The target was a two-component system response regulator from Bacteroidota.

Target sequence: MEILVIDDKQSLSELVAQFLGQSYQVTTKENGLEALTWLQKGNLPDLIITDLEMPEMDGFVFIEKVKGSGLFSDIPIIVLSCRESSADRIKCLKLGAQDYMVKPFNPEELLIRVDKLIMQ

Starting nanobody, numbered sequentially along the chain: QVQLVETGGGLVQPGGSLRLSCTASGFTFSEKGMNWVRQAPGKGLEWLSSISTDGGFITYADSVKGRFTISRDNAKNTLYLQMNSLQPDDTAVYFCARVRVYGQEILPLYWGQGTQVTVSS

Backbone model:
Amino acid sequence: MEILVIDDKQSLSELVAQFLGQSYQVTTKENGLEALTWLQKGNLPDLIITDLEMPEMDGFVFIEKVKGSGLFSDIPIIVLSCRESSADRIKCLKLGAQDYMVKPFNPEELLIRVDKLIMQ
Amino acid sequence: QVQLVETGGGLVQPGGSLRLSCTASGFTFSEKGMNWVRQAPGKGLEWLSSISTDGGFITYADSVKGRFTISRDNAKNTLYLQMNSLQPDDTAVYFCARVRVYGQEILPLYWGQGTQVTVSS
């Protein structure tokens, strides 16, 4: 079971990868463009965790690209973001994200949400 | 009733080119990502390419990368596959499809009747 984690803050990505890596294979990317390139190479993760504010390609654009894809649209996406507004949450859910978590977050809660979506 | 109708197949010499078309009806084509798949004689289905709803995110299987080009015209509800540098191993029935990914498997959900492509001298 493989998880793609997308966040431009390397320390956060490493923390998430270290925690989830006890149960899953974790791949990290620094922005949406690098993540799309990785997917285009034929990599098929079982779940994606993405930030919203990232250089090159932000999380909103990334979600839209993946959910509009002919191949990747069924991969569940959890948003992990500093943005707290209901408007941002609603926008991500309308774009097709399955869940939204606000930073700072509890890694145990993140694992529970990951397990729930992958077991579906 | 979803309908996908492929056309443009035929007999072509090695090194030749063909352009396949797929006309869609029964769903909102512009809101769905689309795919091409093929089935060679005696083999299972092989996924070839996908294209996103707006055409901005395209993926190819290694076996066809650089030779095939997927495109779409949402105004005409039509999906295309331009196939260049065709080889005998490309002989197959070609389908346009909607797919689902489950684990590491790509599973067709809907596909058309297919169009035969035969590459032979």
């Amino acid at each position: 079971m493989e998880i793609l984690v997308i966040d431009d803050k390397q320390s956060l990505s490493e923390l998430v990868a270290q925690f989830l890596g006890q149960s899953y294979q974790v791949t990290t990317k620094e922005n949406g463009l690098e993540a799309l390139t990785w997917l285009q190479k034929g990599n098929l993760p079982d779940l994606i965790i993405t930030d919203l504010e990232m250089p090159e390609m932000d999380g909103f654009v990334f979600i839209e690209k993946v959910k509009g894809s002919g191949l990747f649209s069924d991969i569940p996406i959890i948003v992990l973001s500093c943005r707290e507004s209901s408007a941002d949450r609603i926008k991500c859910l309308k774009l097709g994200a399955q869940d939204y978590m606000v930073k700072p977050f509890n890694p145990e809660e993140l694992l529970i949400r990951v397990d729930k979506l992958i077991m579906q | 009733q979803v309908q996908l109708v492929e056309t443009g197949g035929g007999l072509v010499q090695p090194g030749g080119s063909l352009r396949l078309s797929c006309t869609a009806s029964g769903f909102t084509f512009s809101e769905k990502g689309m795919n091409w798949v093929r089935q060679a004689p005696g083999k299972g289905l092989e996924w070839l390419s996908s294209i996103s709803t707006d055409g901005g995110f395209i993926t190819y299987a290694d076996s066809v990368k650089g030779r095939f080009t997927i495109s779409r015209d949402n105004a005409k509800n039509t999906l295309y596959l331009q196939m260049n540098s065709l080889q005998p191993d490309d002989t197959a029935v070609y389908f346009c499809a909607r797919v689902r990914v489950y684990g590491q498997e790509i599973l067709p959900l809907y596909w058309g009747q297919g169009t035969q492509v035969t590459v032979s001298s």

All structures and binding effects described here were computed, and only experiments could confirm them.

The first candidate changed the nanobody's Asn35 to Gly and Gly103 to Ala, and was predicted to bind far worse than the starting design, which remained the reference. Asn35, in CDR1, had rested against the target's Gly70 and hydrogen-bonded to its backbone, while Gly103, in CDR3, had only grazed the target's Leu44 and Asp46. The candidate could not be placed reliably on the target. Loss of the asparagine amide was a plausible cause, although the substitutions were not tested separately.

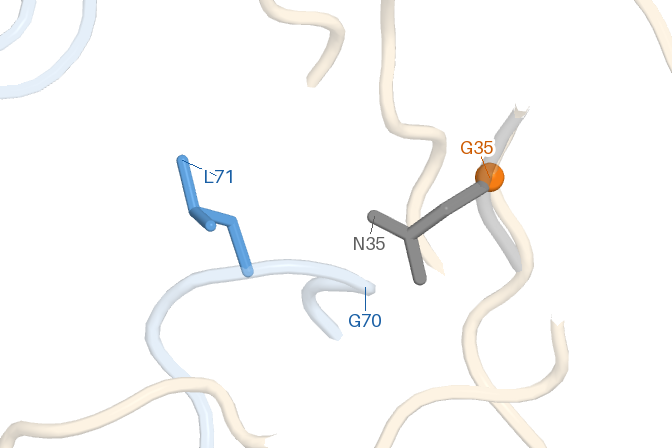
Asn35 to Gly, overlaid on the reference pose, with the old side chain in gray, the new residue in orange and the target's Gly70 and Leu71 in blue. Each close-up shows one of several predicted models, with close polar atoms joined by dashes; some don't hold up in repeat predictions, and the text doesn't count them.

Changing Val101 to Phe in CDR3 was expected to reduce affinity sharply. The valine had lain against the target's Leu44 and Leu71, a compact aliphatic group meeting others of its kind. No dependable binding mode emerged with phenylalanine, suggesting that this hydrophobic patch could not accommodate a large, rigid ring.

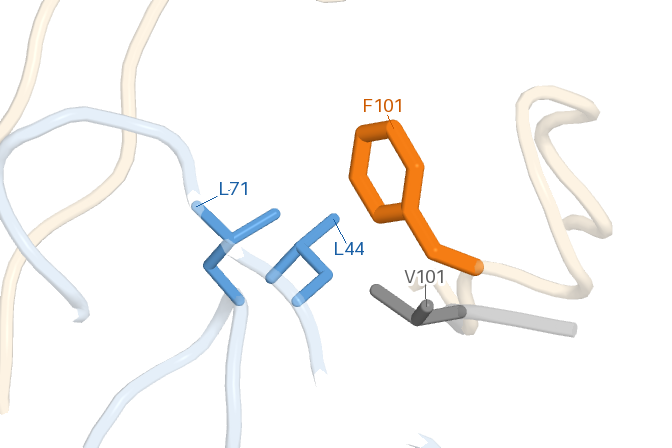
Val101 to Phe beside the target's Leu44 and Leu71.

A candidate combining Ile51 to Leu, Thr59 to Ile and Val101 to Trp was predicted to bind much worse. In CDR2, Ile51 had made glancing contact with the target's Gly68 and Gly70, and Thr59 had leaned on its Gln40. The new complex was too uncertain to interpret. Tryptophan may have repeated the apparent size problem at position 101, but either CDR2 substitution could have contributed.

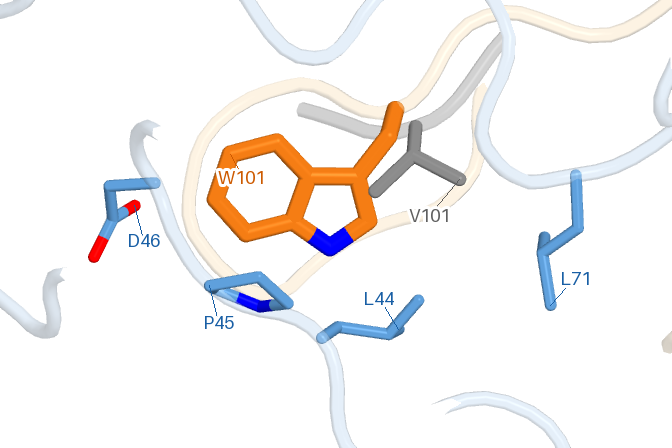
Val101 to Trp with the target's Leu44, Pro45, Asp46 and Leu71.

The substitution of Gly103 to Arg was expected to enhance affinity, and this candidate became the reference. Where glycine had scarcely reached the target, arginine lay against the target's Met1 and used its own backbone to hydrogen-bond to Asp46. Nearby in CDR3, Val101 gained contact with the target's Ile75, and Gln104 traded a hydrogen bond to the target's Leu44 backbone for one from its own backbone to Asp46. No salt bridge appeared, so the benefit may have come from added packing and a less flexible loop more than from charge.

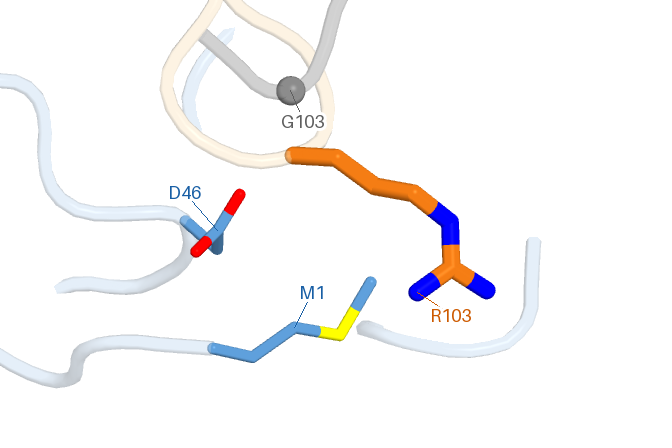
Gly103 to Arg near the target's Met1 and Asp46.

Together, Thr53 to Gln and Arg103 to Tyr were expected to hurt binding severely. Thr53, in CDR2, had sat against the target's Gly68, the two joined by a main-chain hydrogen bond, while Arg103 had engaged the target's Met1 and Asp46. The candidate had no trustworthy pose, and the old contacts did not reveal which substitution was responsible.

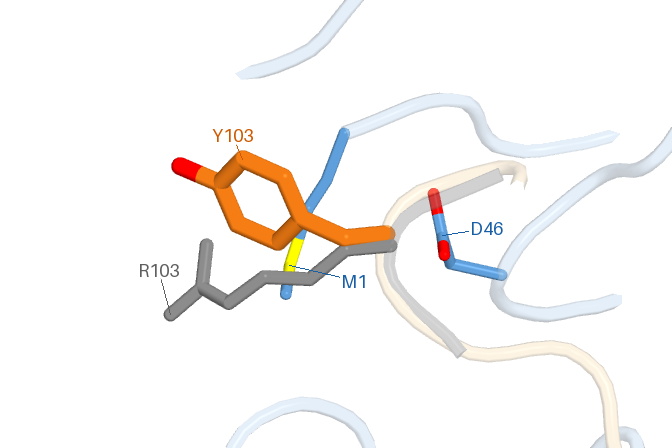
Arg103 to Tyr alongside the target's Met1 and Asp46.

With Asn35 to Tyr alone, the nanobody was predicted to bind far worse. The short amide had been able to hydrogen-bond to the backbone of the target's Gly70 at close range. A phenol ring probably needed more room than that approach allowed, though the modelled complex was too uncertain to show it.

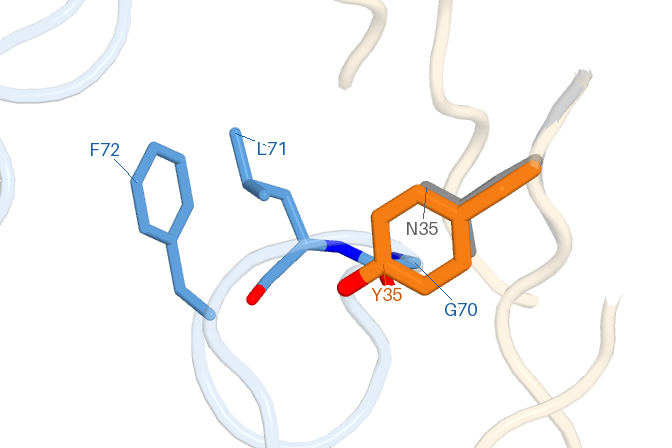
Asn35 to Tyr, overlaid on the reference pose, with the target's Gly70, Leu71 and Phe72.

Pairing Ile58 to His with Ile106 to Phe was expected to reduce affinity greatly. Ile58, in CDR2, had bonded to the target's Gln40 through its backbone, which another side chain could in principle preserve. Ile106, in CDR3, had shared the target's Leu44 and Leu71 with Val101. Aromatic crowding of that patch was therefore a reasonable suspicion, but there was neither a reliable pose nor a single substitution to confirm it.

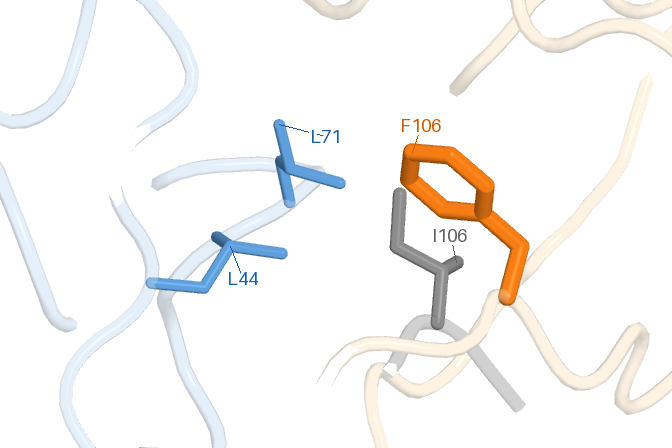
Ile106 to Phe beside the target's Leu44 and Leu71.

Changing Thr59 to Tyr was expected to hurt considerably. In the reference, threonine only brushed the target's Gln40 and Phe72, and tyrosine made fuller contact with both. However, the nanobody's Phe57 lost its contacts with the target's Ser69 and Phe72, and the backbone of Ile58 lost its hydrogen bond to the target's Gln40. The new ring apparently gained its place by displacing more useful interactions.

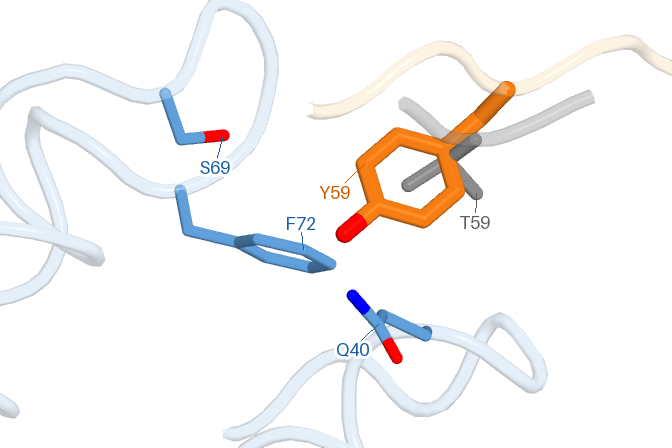
Thr59 to Tyr with the target's Gln40, Ser69 and Phe72.

The candidate carrying Ser52 to His, Thr53 to Gln and Arg103 to Tyr was predicted to bind better, and all three substitutions passed into the reference. Ser52, in CDR2, had hardly touched the target's Gly68 to Gly70 stretch, whereas histidine reached the end of the target's helix, hydrogen-bonding to the Glu64 backbone and resting against Lys65 and Gly68. Gln53 and Tyr103 kept their predecessors' contacts. New main-chain hydrogen bonds joined the nanobody's Gly33 and Ile51 to the target's Gly68 and Gly70, respectively, although Val101 lost contact with the target's Leu71.

Because the other two substitutions had fared so poorly as a pair, His52 accounted for the reversal. Its ring, able both to pack and to hydrogen-bond, may have seated the neighboring backbone more closely against the target.

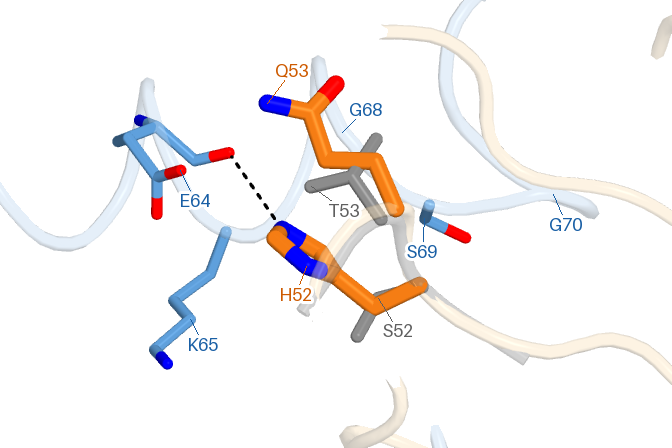
Ser52 to His and Thr53 to Gln with the target's Glu64, Lys65, Gly68, Ser69 and Gly70.

Val101 to Gln was expected to reduce affinity markedly. Glutamine kept the valine's contacts with the target's Leu44 and Ile75 and added a hydrogen bond to its Pro45 backbone, while Phe57 gained contact with the target's Leu39. Yet Tyr103 exchanged its bond to the target's Asp46 for one to the Ile118 backbone, and Gln104 parted from the target's Glu2. These mixed changes did not readily explain so large a loss. One possibility was the cost of stripping water from an amide in hydrophobic surroundings.

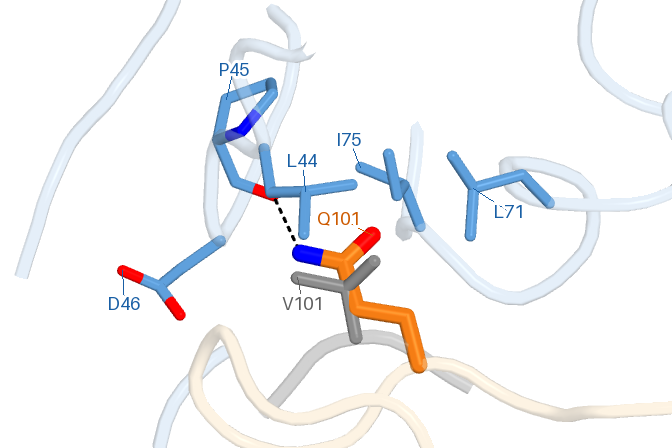
Val101 to Gln among the target's Leu44, Pro45, Asp46, Leu71 and Ile75.

The combination of Ile58 to Gln and Tyr102 to Lys was expected to help, and it became the new reference. Position 58 retained its backbone hydrogen bond to the target's Gln40. In CDR3, Tyr102 had only skimmed the target's Asp46 and Gln120, whereas the flexible lysine hydrogen-bonded to the Gln120 backbone. Val101 shifted from the target's Ile75 back to Leu71, and Gln104 left the target's Glu2 and added a side-chain bond to Asp46. The contacts pointed toward the lysine, but a contribution from Gln58 could not be excluded.

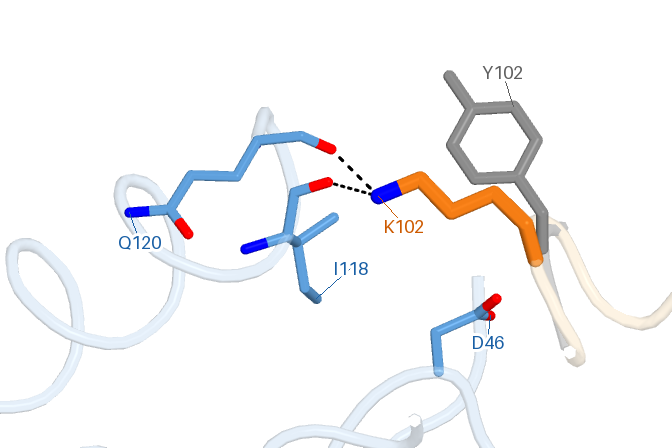
Tyr102 to Lys near the target's Asp46, Ile118 and Gln120.

A candidate with His52 to Ser, Gln53 to Ser and Lys102 to Tyr was predicted to bind far worse. In the reference, His52 bonded to both the backbone and the side chain of the target's Glu64, Gln53 engaged the target's Gly68, and Lys102 reached its Gln120. No convincing pose remained, perhaps because CDR2 and CDR3 lost support at the same time.

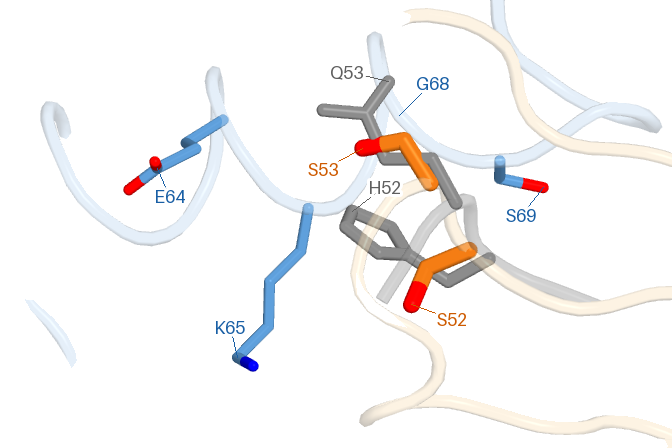
His52 to Ser and Gln53 to Ser with the target's Glu64, Lys65, Gly68 and Ser69.

In CDR2, Asp54 to Gln was expected to reduce affinity. The aspartate had formed a salt bridge with the target's Lys65 while lying close to the like-charged Glu64. Neutral glutamine removed both interactions and made only faint contact with Glu64. Elsewhere, the side-chain bond of Gln104 moved from the target's Asp46 to Glu2. The attraction to lysine seemed to have outweighed the neighboring repulsion.

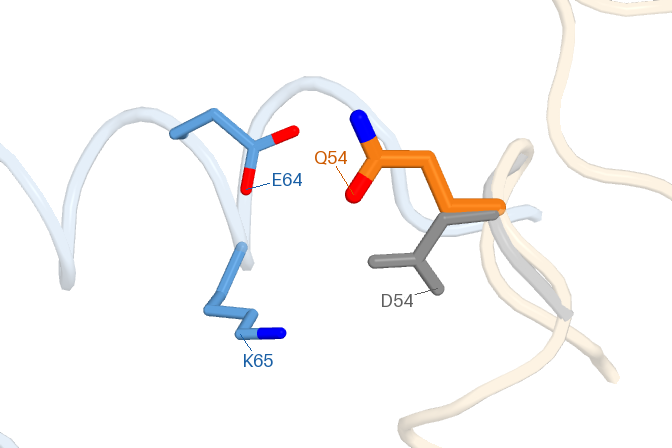
Asp54 to Gln opposite the target's Glu64 and Lys65.

Asn35 to Thr was expected to hurt badly. Threonine can donate a hydrogen bond, but it is shorter and branched and may have failed to reach the backbone of the target's Gly70. As with glycine and tyrosine here, no reliable complex was obtained, which suggested a need for asparagine's particular length and geometry.

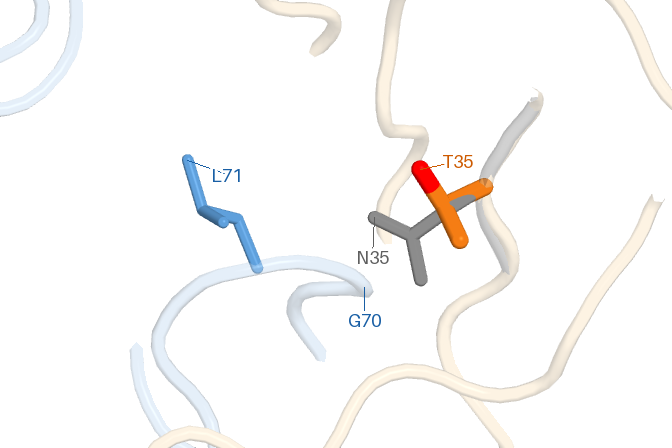
Asn35 to Thr, overlaid on the reference pose, with the target's Gly70 and Leu71.

After the substitution of Gly33 to Ala in CDR1, the nanobody was predicted to bind much worse. Gly33 had shared a main-chain hydrogen bond with the target's Gly68, and the alanine candidate found no well-defined placement. Even a methyl group may have obstructed that close approach or disfavored the backbone conformation it required.

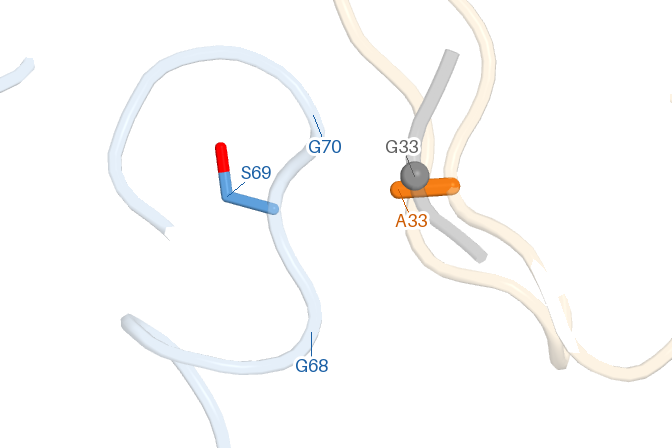
Gly33 to Ala beside the target's Gly68, Ser69 and Gly70.

Changing Ile51 to Glu was expected to hurt. The main-chain hydrogen bond to the target's Gly70 gave way to marginal contact with Gly68 and Gly70, and Asp54 lost its salt bridge to the target's Lys65. Since isoleucine had bound through its backbone, its side chain probably served indirectly, by holding CDR2 in shape.

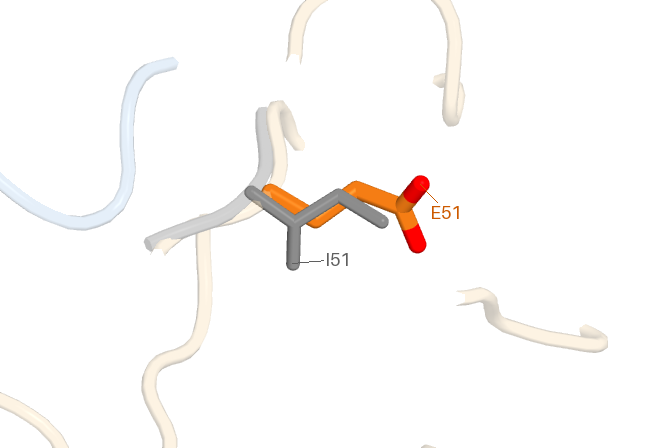
Ile51 to Glu, with no target residue close enough to be drawn.

His52 to Ser together with Gln104 to Asn was expected to reduce affinity steeply. Asn104 kept the backbone bond to the target's Asp46 but bonded to the Leu44 backbone in place of the side-chain link to Asp46. Serine lost the histidine's hold on the target's Glu64 and Lys65, and the main-chain bonds made by the nanobody's Gly33 and Ile51 disappeared. Those bonds had arrived with His52, which implicated its removal without clearing Asn104.

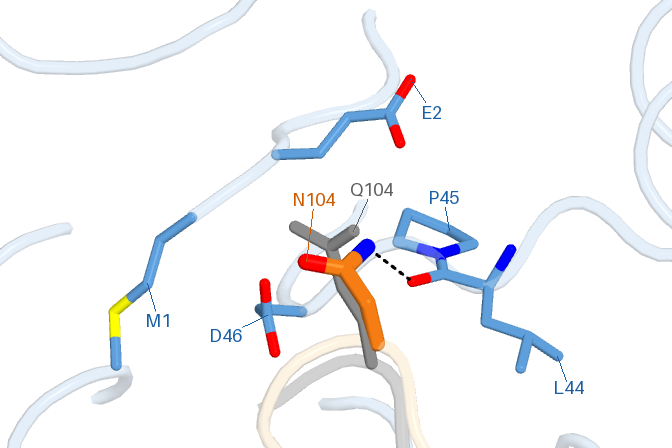
Gln104 to Asn with the target's Met1, Glu2, Leu44, Pro45 and Asp46.

The candidate bearing His52 to Ser, Lys102 to Tyr and Gln104 to Ser was predicted to bind far worse. It replaced side chains that had hydrogen-bonded to the target's Glu64, Gln120 and Asp46, respectively, and its position on the target could not be established. The result fitted the other losses of His52, though the effects could not be separated.

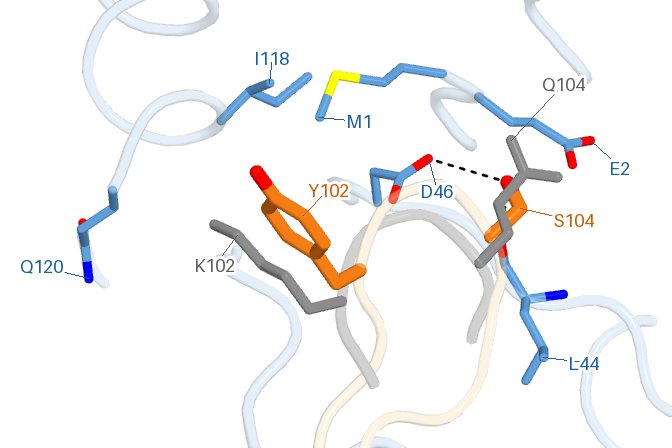
Gln104 to Ser and Lys102 to Tyr with the target's Met1, Glu2, Leu44, Asp46, Ile118 and Gln120.

The best design overall was thus the reference carrying Ser52 to His, Thr53 to Gln, Ile58 to Gln, Tyr102 to Lys and Gly103 to Tyr. It was predicted to bind far better than the starting nanobody, with a confidently modelled interface.

Final sequence: QVQLVETGGGLVQPGGSLRLSCTASGFTFSEKGMNWVRQAPGKGLEWLSSIHQDGGFQTYADSVKGRFTISRDNAKNTLYLQMNSLQPDDTAVYFCARVRVKYQEILPLYWGQGTQVTVSS

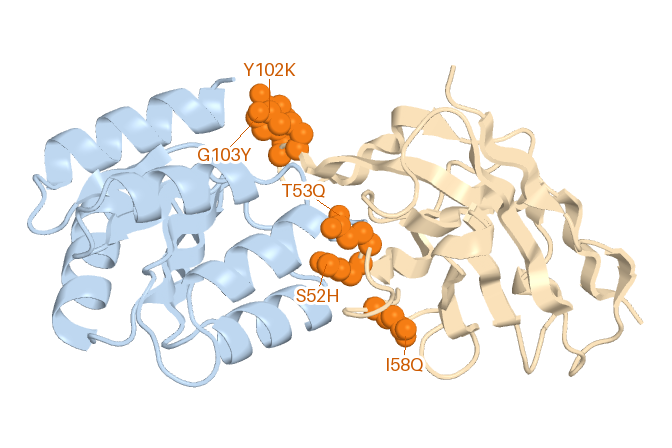
The final complex, with the target in pale blue, the nanobody in pale orange and the side chains that differ from the start as orange spheres.

The predictions favored a binder that fitted closely around the target's Gly68 to Leu71 segment, using the backbones of positions 33, 51 and 53, with glycine at 33, asparagine at 35 and hydrophobic isoleucine at 51. Beside that segment, they favored histidine at 52 and a negative charge at 54, facing the target's Glu64 and Lys65. The target's Leu44 and Leu71 were best served by aliphatic Val101 and Ile106, with the binder's Trp47, Ser50 and Val99 also covering Leu71, while Phe57 lay against the target's Leu36, Gln40, Ser69 and Phe72. In CDR3, the preferred designs had a large side chain at 103 against the target's Met1, and the best added hydrogen bonds from Lys102 and Gln104 to the target's Gln120 and Asp46, although the individual worth of these last two was not isolated.

The predictions argued against enlarging Gly33, replacing Asn35, shrinking His52, neutralizing Asp54, or placing an acid at 51, a bulky ring at 59, or an aromatic or polar side chain at 101. Added bulk was favored where it reached unused target surface, as at 52 and 103, and disfavored where it disturbed the neighboring packing and backbone hydrogen bonds.